# Nanobody design against Cmr5

The target is the CRISPR type III-B/RAMP module-associated protein Cmr5 from Actinomycetes.

Target sequence: MDQAMALAAKDMLPEKIGKELRTRYRQLPVMLHTAGLAATYAFVLSKRDDSALGTAYRKVADGIRKHIGDRALIGGRTHWGDDFELLEALAQANRSDYMRASAEIFALATWLSRLAEARFRDANADSGTAAGEPQPSGEETT

Starting nanobody, numbered sequentially along the chain: QVQLQESGGGLVQAGGSLRLSCAASGSISDNNPVGWYRQAPGKQREFVAISVHGRSVYAGSVKGRFTISRDNAKNTVYLQMNSLEPEDTAVYYCNVWVSGGQYWGQGTQVTVSA

Folding the sequences together gives this model.
């Protein structure tokens, strides 16, 4: 389980992770805890575009859908026609399925945050960039 | 920073309707996910509805009875609640995602009597 989860998370990461992406990956488990799976998934879907950040969110959306399908977590289904069909299924899922999916996606997001941090630190192992501790941003993020 | 203020809650008889409003202090657009949540006494906060990119998604317990909508020109989000049942009794919160941040209102009480 942990090895499979870590591999799934690794597939969701871009090659380069700057300070902004690192911050966004760290926020995903927090969002899942505070807003829940359906709302967090909707947020991720809303942020997709052709920018580096939007592309990273696309990989997160794809990874969530793949994991839910591979594990048949919602209604025993392994496939959805698009991301909004999955969002609908999450919103209407029975409590047991939803709680299990939420727990697994939270674990996945936690691994994603850990791997993103490691990749960020490796790319910034220079002492000057390694001193780049998280700074409060001017933007409100959660 | 965005501040949110819910209104429109109150006491209503079962089978009745209420319309909740959530006024945002900053601009919102269809790219900003907006949502409604509720929390009944002794229960965890639960998802009710969300709107993003012109699409709306509802919890199964409210689908067909509740409608989320928004008026972006007024920076306001609505929840039309029809066919209310006592089980809908809760504090209702609005939620908006702007500039990568999540903001919550203070909540408005909805009480549905038998």
């Amino acid at each position: 389980m942990d090895q499979a989860m870590a591999l799934a998370a690794k597939d969701m990461l871009p090659e380069k992770i700057g300070k902004e992406l690192r911050t966004r990956y760290r926020q995903l488990p927090v969002m899942l805890h505070t807003a829940g799976l359906a709302a967090t998934y909707a947020f991720v879907l809303s942020k997709r575009d052709d920018s580096a950040l939007g592309t990273a969110y696309r990989k997160v959306a794809d990874g969530i859908r793949k994991h839910i399908g591979d594990r048949a977590l919602i209604g025993g289904r392994t496939h959805w026609g698009d991301d909004f069909e999955l969002l609908e299924a999450l919103a209407q899922a029975n409590r047991s399925d939803y709680m299990r999916a939420s727990a697994e996606i939270f674990a996945l997001a936690t691994w994603l945050s850990r791997l993103a941090e490691a990749r960020f630190r490796d790319a910034n192992a220079d002492s000057g960039t390694a001193a780049g501790e998280p700074q409060p941003s001017g933007e409100e993020t959660t | 920073q965005v501040q949110l203020q819910e209104s429109g809650g109150g006491l209503v008889q079962a089978g009745g309707s209420l319309r909740l409003s959530c006024a945002a202090s900053g601009s919102i657009s269809d790219n900003n996910p907006v949502g409604w949540y509720r929390q009944a006494p002794g229960k965890q906060r639960e998802f009710v509805a969300i709107s993003v990119h012109g699409r709306s998604v509802y919890a199964g317990s409210v689908k067909g009875r509740f409608t989320i909508s928004r008026d972006n020109a007024k920076n306001t989000v609505y929840l039309q609640m029809n066919s209310l049942e006592p089980e809908d009794t809760a504090v209702y919160y609005c939620n908006v995602w702007v500039s990568g941040g999540q903001y919550w209102g203070q909540g408005t009480q909805v009480t549905v009597s038998a």

All structures and binding effects here were computed rather than measured, and may be mistaken.

## Round 1: R55W, V57R, A59F and S99N

R55W, V57R and A59F in CDR2, with S99N in CDR3, came out behind the starting nanobody in the prediction. Neither sequence settled into a reliable position on the target, so no contact could explain the difference. The starting design remained the current lead.

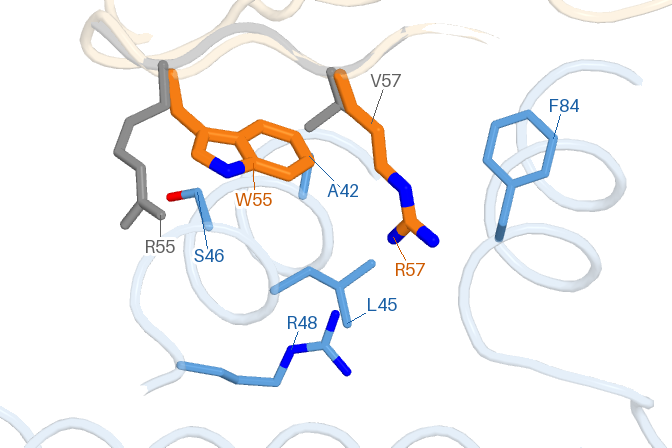
R55W and V57R near target Ala42, Leu45, Ser46, Arg48 and Phe84, with the old binder laid onto the new pose (old side chains gray, new ones orange, target residues blue). Dashes in these pictures mark polar contacts in a single prediction; the discussion ignores those that don't recur across predictions.

## Round 2: R55P and Y103H

The pair R55P and Y103H was predicted to bind worse. Proline restricts the backbone in CDR2, and histidine offers a smaller, more polar ring in CDR3, but the binding mode was still too uncertain to blame either. Both were dropped.

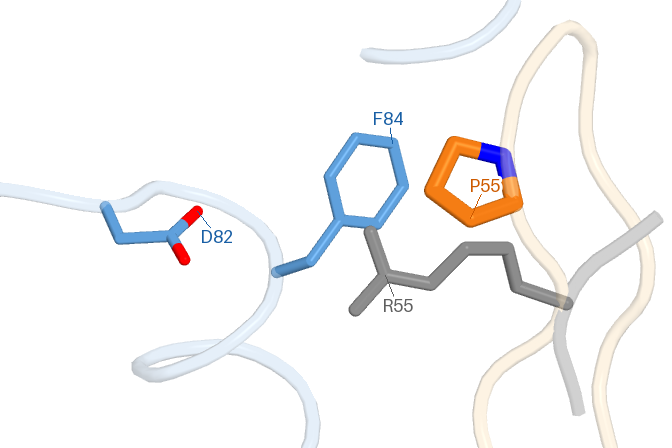
R55P beside target Asp82 and Phe84.

## Round 3: V57T and S99D

With V57T and S99D, predicted affinity was lower. These mutations added a hydroxyl to CDR2 and a negative charge to CDR3. Again no dependable placement emerged to interpret, and the starting sequence was retained.

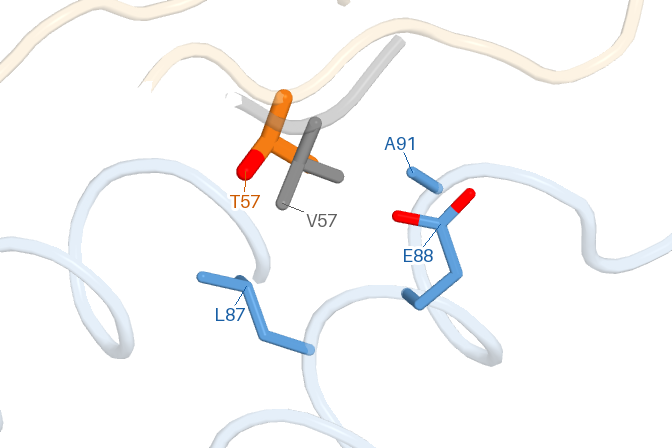
V57T with target Leu87, Glu88 and Ala91.

## Round 4: P33V and G101L

P33V and G101L improved the modelled interface greatly. The nanobody now had a defined position on the target's helices, with Val33 of CDR1 resting against target Ala42 and Phe43. A compact hydrophobic side chain suits that methyl group and aromatic ring, and replacing proline also restores a backbone NH.

Leu101 in CDR3 made no consistent contact, although replacing glycine could have limited the loop's flexibility. The contributions could not be separated, and both mutations entered the current lead.

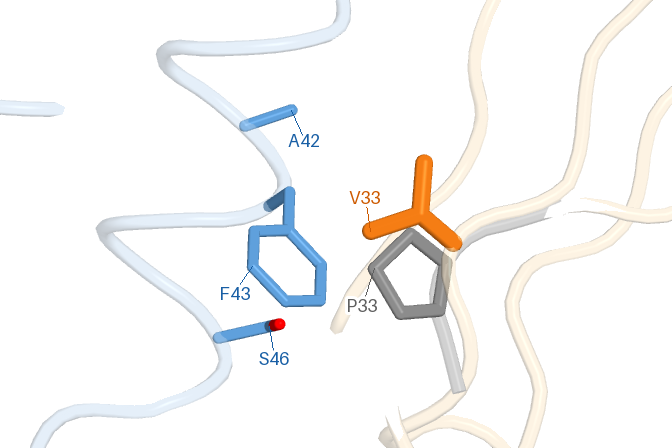
P33V with target Ala42, Phe43 and Ser46.

## Round 5: W97L

On its own, W97L in CDR3 was predicted to stabilize the complex by a large margin. The tryptophan had lain against target Met31, Ala35 and Phe43. Leucine kept Met31 and Phe43 and reached Ala39 in place of Ala35.

Both side chains are hydrophobic, so shape was the likelier explanation: the broad indole may have been too bulky to let the nanobody seat closely against this nonpolar patch. Leu97 was carried forward.

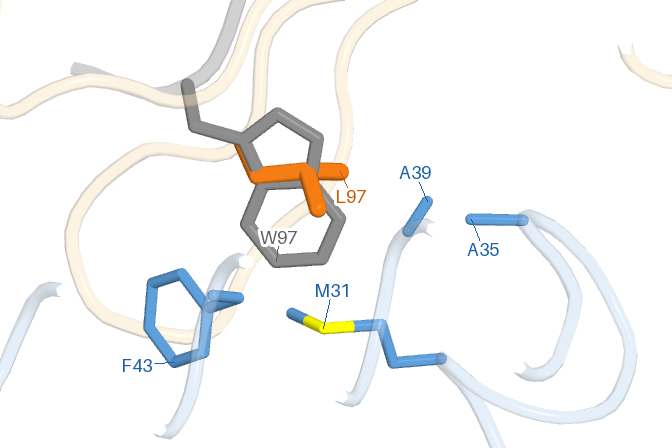
W97L among target Met31, Ala35, Ala39 and Phe43.

## Round 6: R55I and Y58H

The modelled interface deteriorated sharply with R55I and Y58H, both in CDR2. Ile55 still touched target Phe84, as the arginine had. However, the backbone of Tyr58 had formed a hydrogen bond with target Gln92, whereas His58 only grazed target Ala91. Binder Val57 also lost its hold on Phe84.

Histidine has the same backbone groups as tyrosine, so the lost bond suggested that this stretch had shifted. Either mutation could have been responsible, and neither was kept.

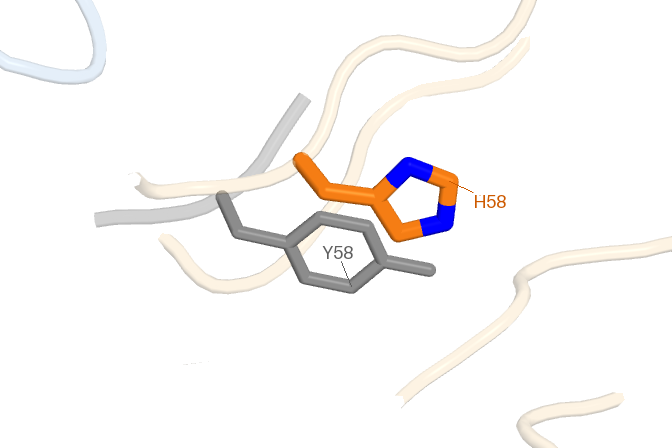
Y58H, with no target residue near enough to be drawn.

## Round 7: S99D

Tried alone, S99D left predicted affinity essentially unchanged. Ser99 in CDR3 had only brushed target Arg24, Gln27 and Phe43, while aspartate formed a salt bridge with target Lys47. The charges were complementary, but the cost of stripping water from them may have offset their attraction. The current lead kept its serine.

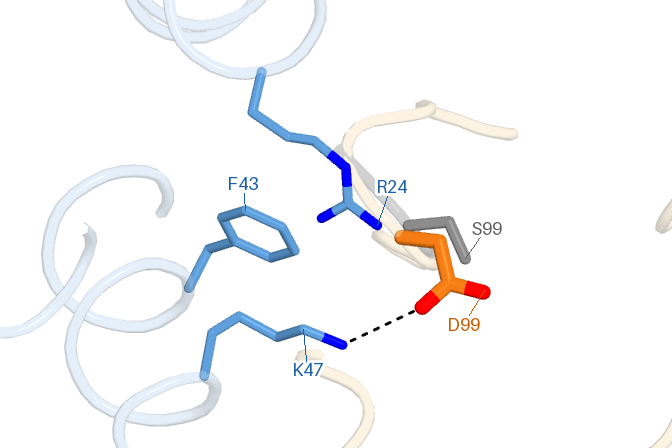
S99D with target Arg24, Phe43 and Lys47.

## Round 8: I28V and S99D

Combining I28V with S99D produced a tie with the current lead in the prediction. Asp99 again paired with target Lys47. Position 28 in CDR1 had no lasting target contact as either isoleucine or valine, consistent with its indifference to losing a carbon. The pair was not adopted.

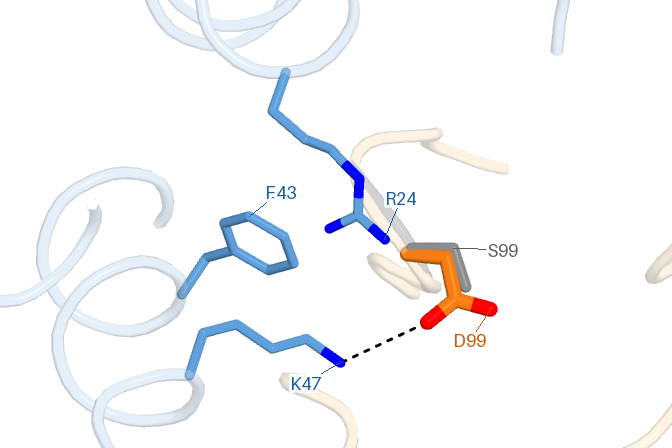
S99D, in the variant carrying I28V, with target Arg24, Phe43 and Lys47.

## Round 9: L97F and S99D

L97F with S99D was predicted to bind about as well as the current lead. Phenylalanine preserved leucine's contacts with target Met31, Ala39 and Phe43 and added Ala35. Binder Val52 came against target Ser46, and Asp99 once more bridged to Lys47.

Because S99D had been neutral alone, position 97 appeared to tolerate a phenyl ring without profiting from the wider contact. The current lead stood.

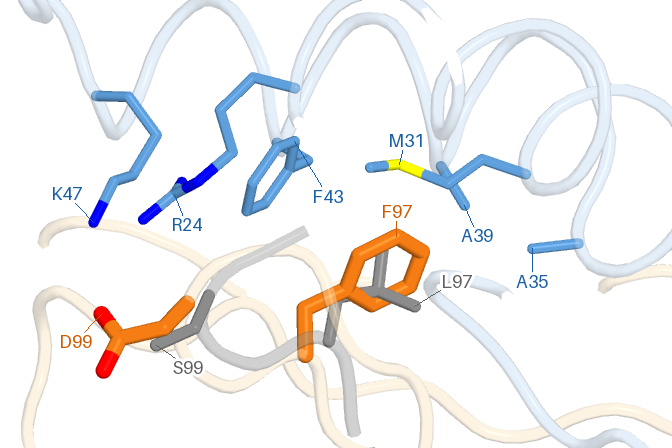
L97F and S99D with target Arg24, Met31, Ala35, Ala39, Phe43 and Lys47.

## Round 10: I28V, H53K, S99D and Q102V

Together, I28V, H53K, S99D and Q102V came out ahead in the prediction. In CDR3, Gln102 had lain against target Met31 and Thr34 and hydrogen-bonded to the latter. Valine gave up that bond and nestled against Met31 and Ala35, a natural match for a small nonpolar group. Binder Leu101 gained contact with target Gln27, while binder Trp104 left Ala35.

Asp99 now formed its salt bridge with target Arg24. Lys53 in CDR2 leaned on target Ser46, as histidine had, and Val28 stayed out of contact. Since I28V and S99D had been neutral together, the gain probably involved Q102V, H53K or both, though neither was tested alone. The whole set passed into the current lead.

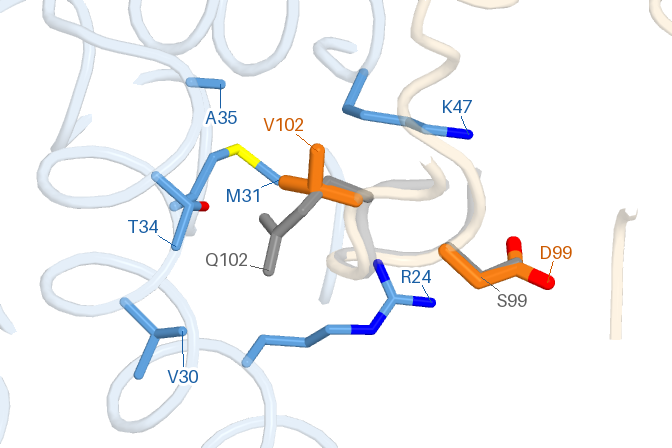
Q102V and S99D with target Arg24, Val30, Met31, Thr34, Ala35 and Lys47.

## Round 11: R55F and G100F

R55F and G100F were predicted to destabilize the complex severely. Phe55 maintained the contact with target Phe84. In CDR3, Gly100 had skimmed target Arg24, Gln27, Met31 and Phe43, whereas phenylalanine pressed against all of these as well as target Leu28 and Tyr57.

Meanwhile, the Asp99 salt bridge disappeared, Leu101 left target Gln27, and framework Tyr37 no longer packed against target Ala35. The new ring may have made room for itself by displacing its neighbours, although losing Arg55 could also have mattered. Both mutations were discarded.

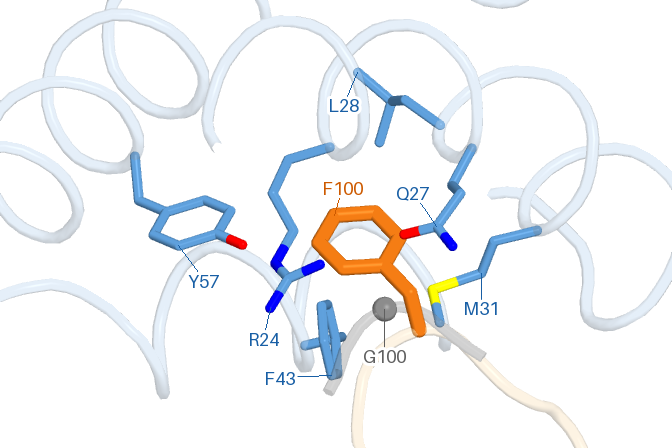
G100F among target Arg24, Gln27, Leu28, Met31, Phe43 and Tyr57.

## Round 12: V33N, R55S, V57A and G100S

Predicted affinity was much lower with V33N, R55S, V57A and G100S. Polar Asn33 kept target Phe43 but lost Ala42, and Ser55 no longer reached target Phe84. Binder Val57 had fitted against target Leu87, Glu88 and Ala91, which the shorter alanine scarcely reached. The binder also lost the bond from Tyr58 to Gln92 and the contacts of Leu97 with Ala39 and Leu101 with Gln27.

Ser100 gained hydrogen bonds to target Arg24, Gln27 and Tyr57, and binder Val52 met target Ala42. These gains apparently could not offset the thinner packing elsewhere. No single mutation could be blamed, and the current lead was unchanged.

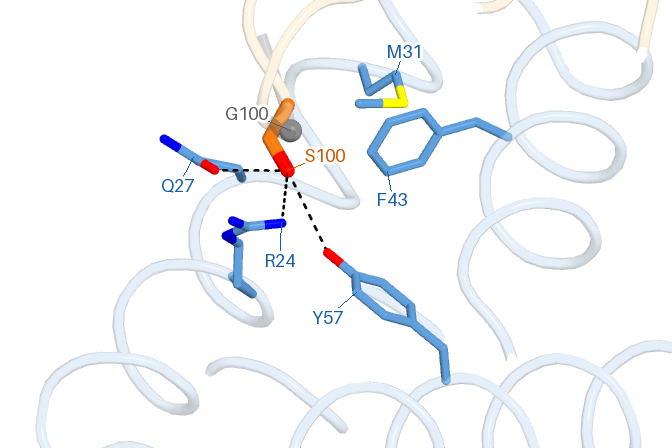
G100S with target Arg24, Gln27, Met31, Phe43 and Tyr57.

## Round 13: V33T and S56A

V33T and S56A made no appreciable difference to the modelled interface's standing. Threonine, similar in shape to valine, stayed against target Phe43 and hydrogen-bonded to its backbone. That bond may have compensated for the packing lost between position 33 and target Ala42, and between Tyr37 and target Ala35. Position 56 in CDR2 only grazed target Glu88 as either residue. Neither mutation was retained.

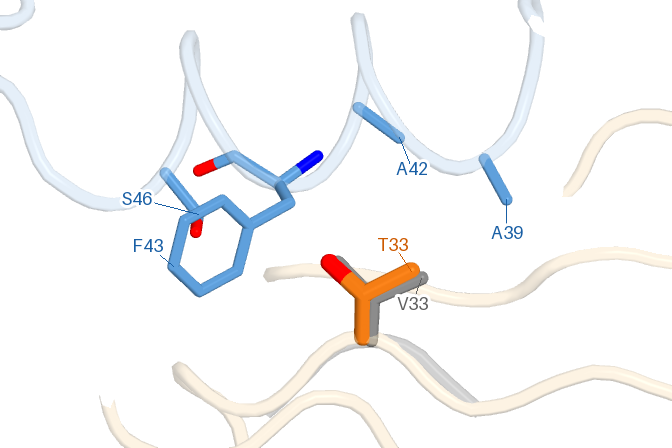
V33T with target Ala39, Ala42, Phe43 and Ser46.

## Round 14: V28I, D30S, S56A and V98K

The variant carrying V28I, D30S, S56A and V98K finished level with the current lead in the prediction. Binder positions 28 and 30 remained out of steady contact. Ala56 lightly met target Phe84 as well as Glu88, and Lys98 in CDR3 brushed target Phe43, which valine had not.

The Asp99 salt bridge to Arg24 vanished without an evident penalty, again suggesting that it contributed little. The mutations were set aside.

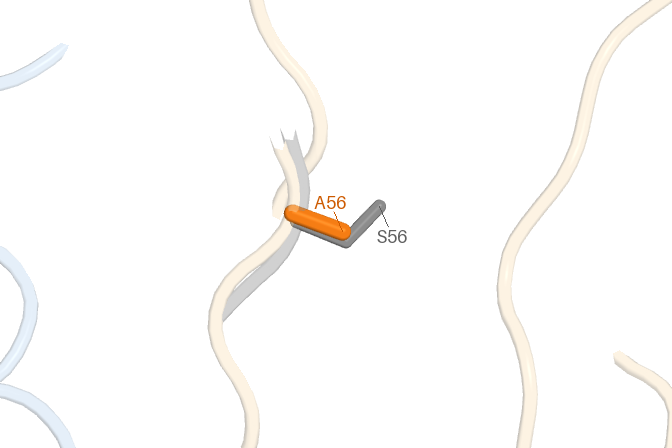
S56A, with no target residue close enough to appear.

## Round 15: N31P and L97Y

N31P with L97Y was predicted to bind far worse. Proline in CDR1 lost asparagine's faint contact with target Ser46. Tyr97 touched target Met31, Ala35, Ala39 and Phe43, just as leucine did in the current lead. The rest of CDR3 loosened, however: Asp99 lost target Arg24, Leu101 lost Gln27, and Val102 lost Ala35. Binder Val52 and Trp104 gained contact with target Ala42 and Ala35, respectively.

Phenylalanine had been tolerated at position 97, so tyrosine's hydroxyl may have been unwelcome in this nonpolar patch. Proline could equally have distorted CDR1. Neither mutation was kept.

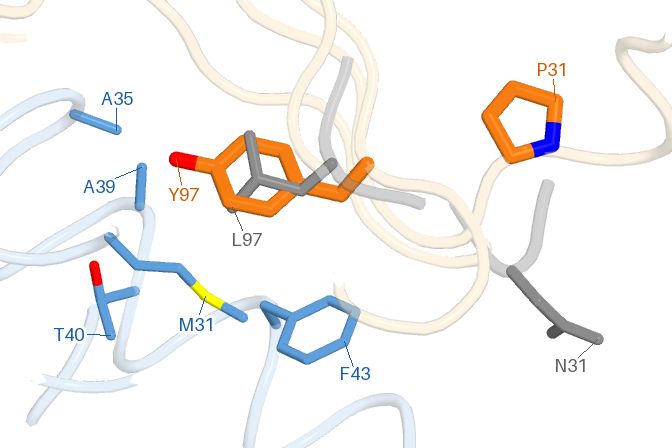
L97Y and N31P, with target Met31, Ala35, Ala39, Thr40 and Phe43.

## What the target wants from a binder

The best design was the one from round 10, carrying I28V, P33V, H53K, W97L, S99D, G101L and Q102V. It had a confidently modelled interface and was predicted to bind far better than the starting nanobody.

Final sequence: QVQLQESGGGLVQAGGSLRLSCAASGSVSDNNVVGWYRQAPGKQREFVAISVKGRSVYAGSVKGRFTISRDNAKNTVYLQMNSLEPEDTAVYYCNVLVDGLVYWGQGTQVTVSA

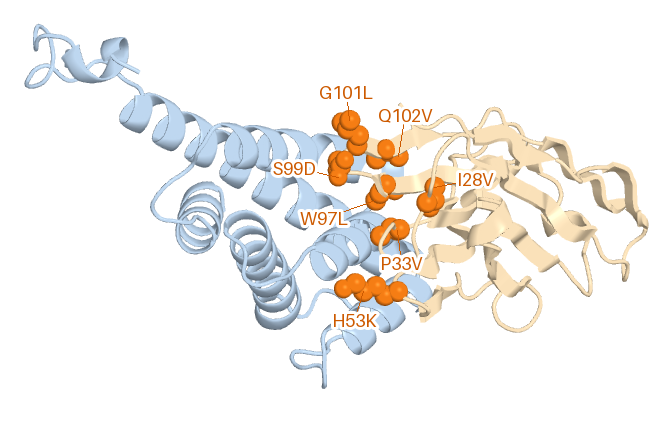
The final complex, with the target pale blue, the binder pale orange and the side chains that differ from the start as orange spheres.

The predictions favored modestly sized hydrophobic side chains against target Met31, Ala35, Ala39, Ala42 and Phe43. The clearest case was binder position 97, where leucine far surpassed tryptophan and phenylalanine was tolerated. Position 33 suited a small branched residue, valine or threonine. Val102, Leu101 and Lys53 belonged to the best design, although their individual contributions were unresolved.

The predictions also favored preserving the CDR2 contacts: Arg55 on target Phe84, Val57 against Leu87, Glu88 and Ala91, and the Tyr58 backbone bonded to Gln92. Around them, binder Ile50 covered target Ala38 and Ala39, and framework Phe47 met Ala91. Framework Tyr37 and Arg45 hydrogen-bonded to the target backbone at Ala35 and Thr34, respectively, and Lys63 paired with Glu88.

Replacing Arg55 or Gly100, shrinking Val57, and pairing Pro31 with Tyr97 all accompanied poorer predictions, though always in variants with several mutations. A salt bridge from position 99 appeared optional. Overall, the models favored a close nonpolar fit that left neighbouring contacts intact over added bulk or extra polar bonds.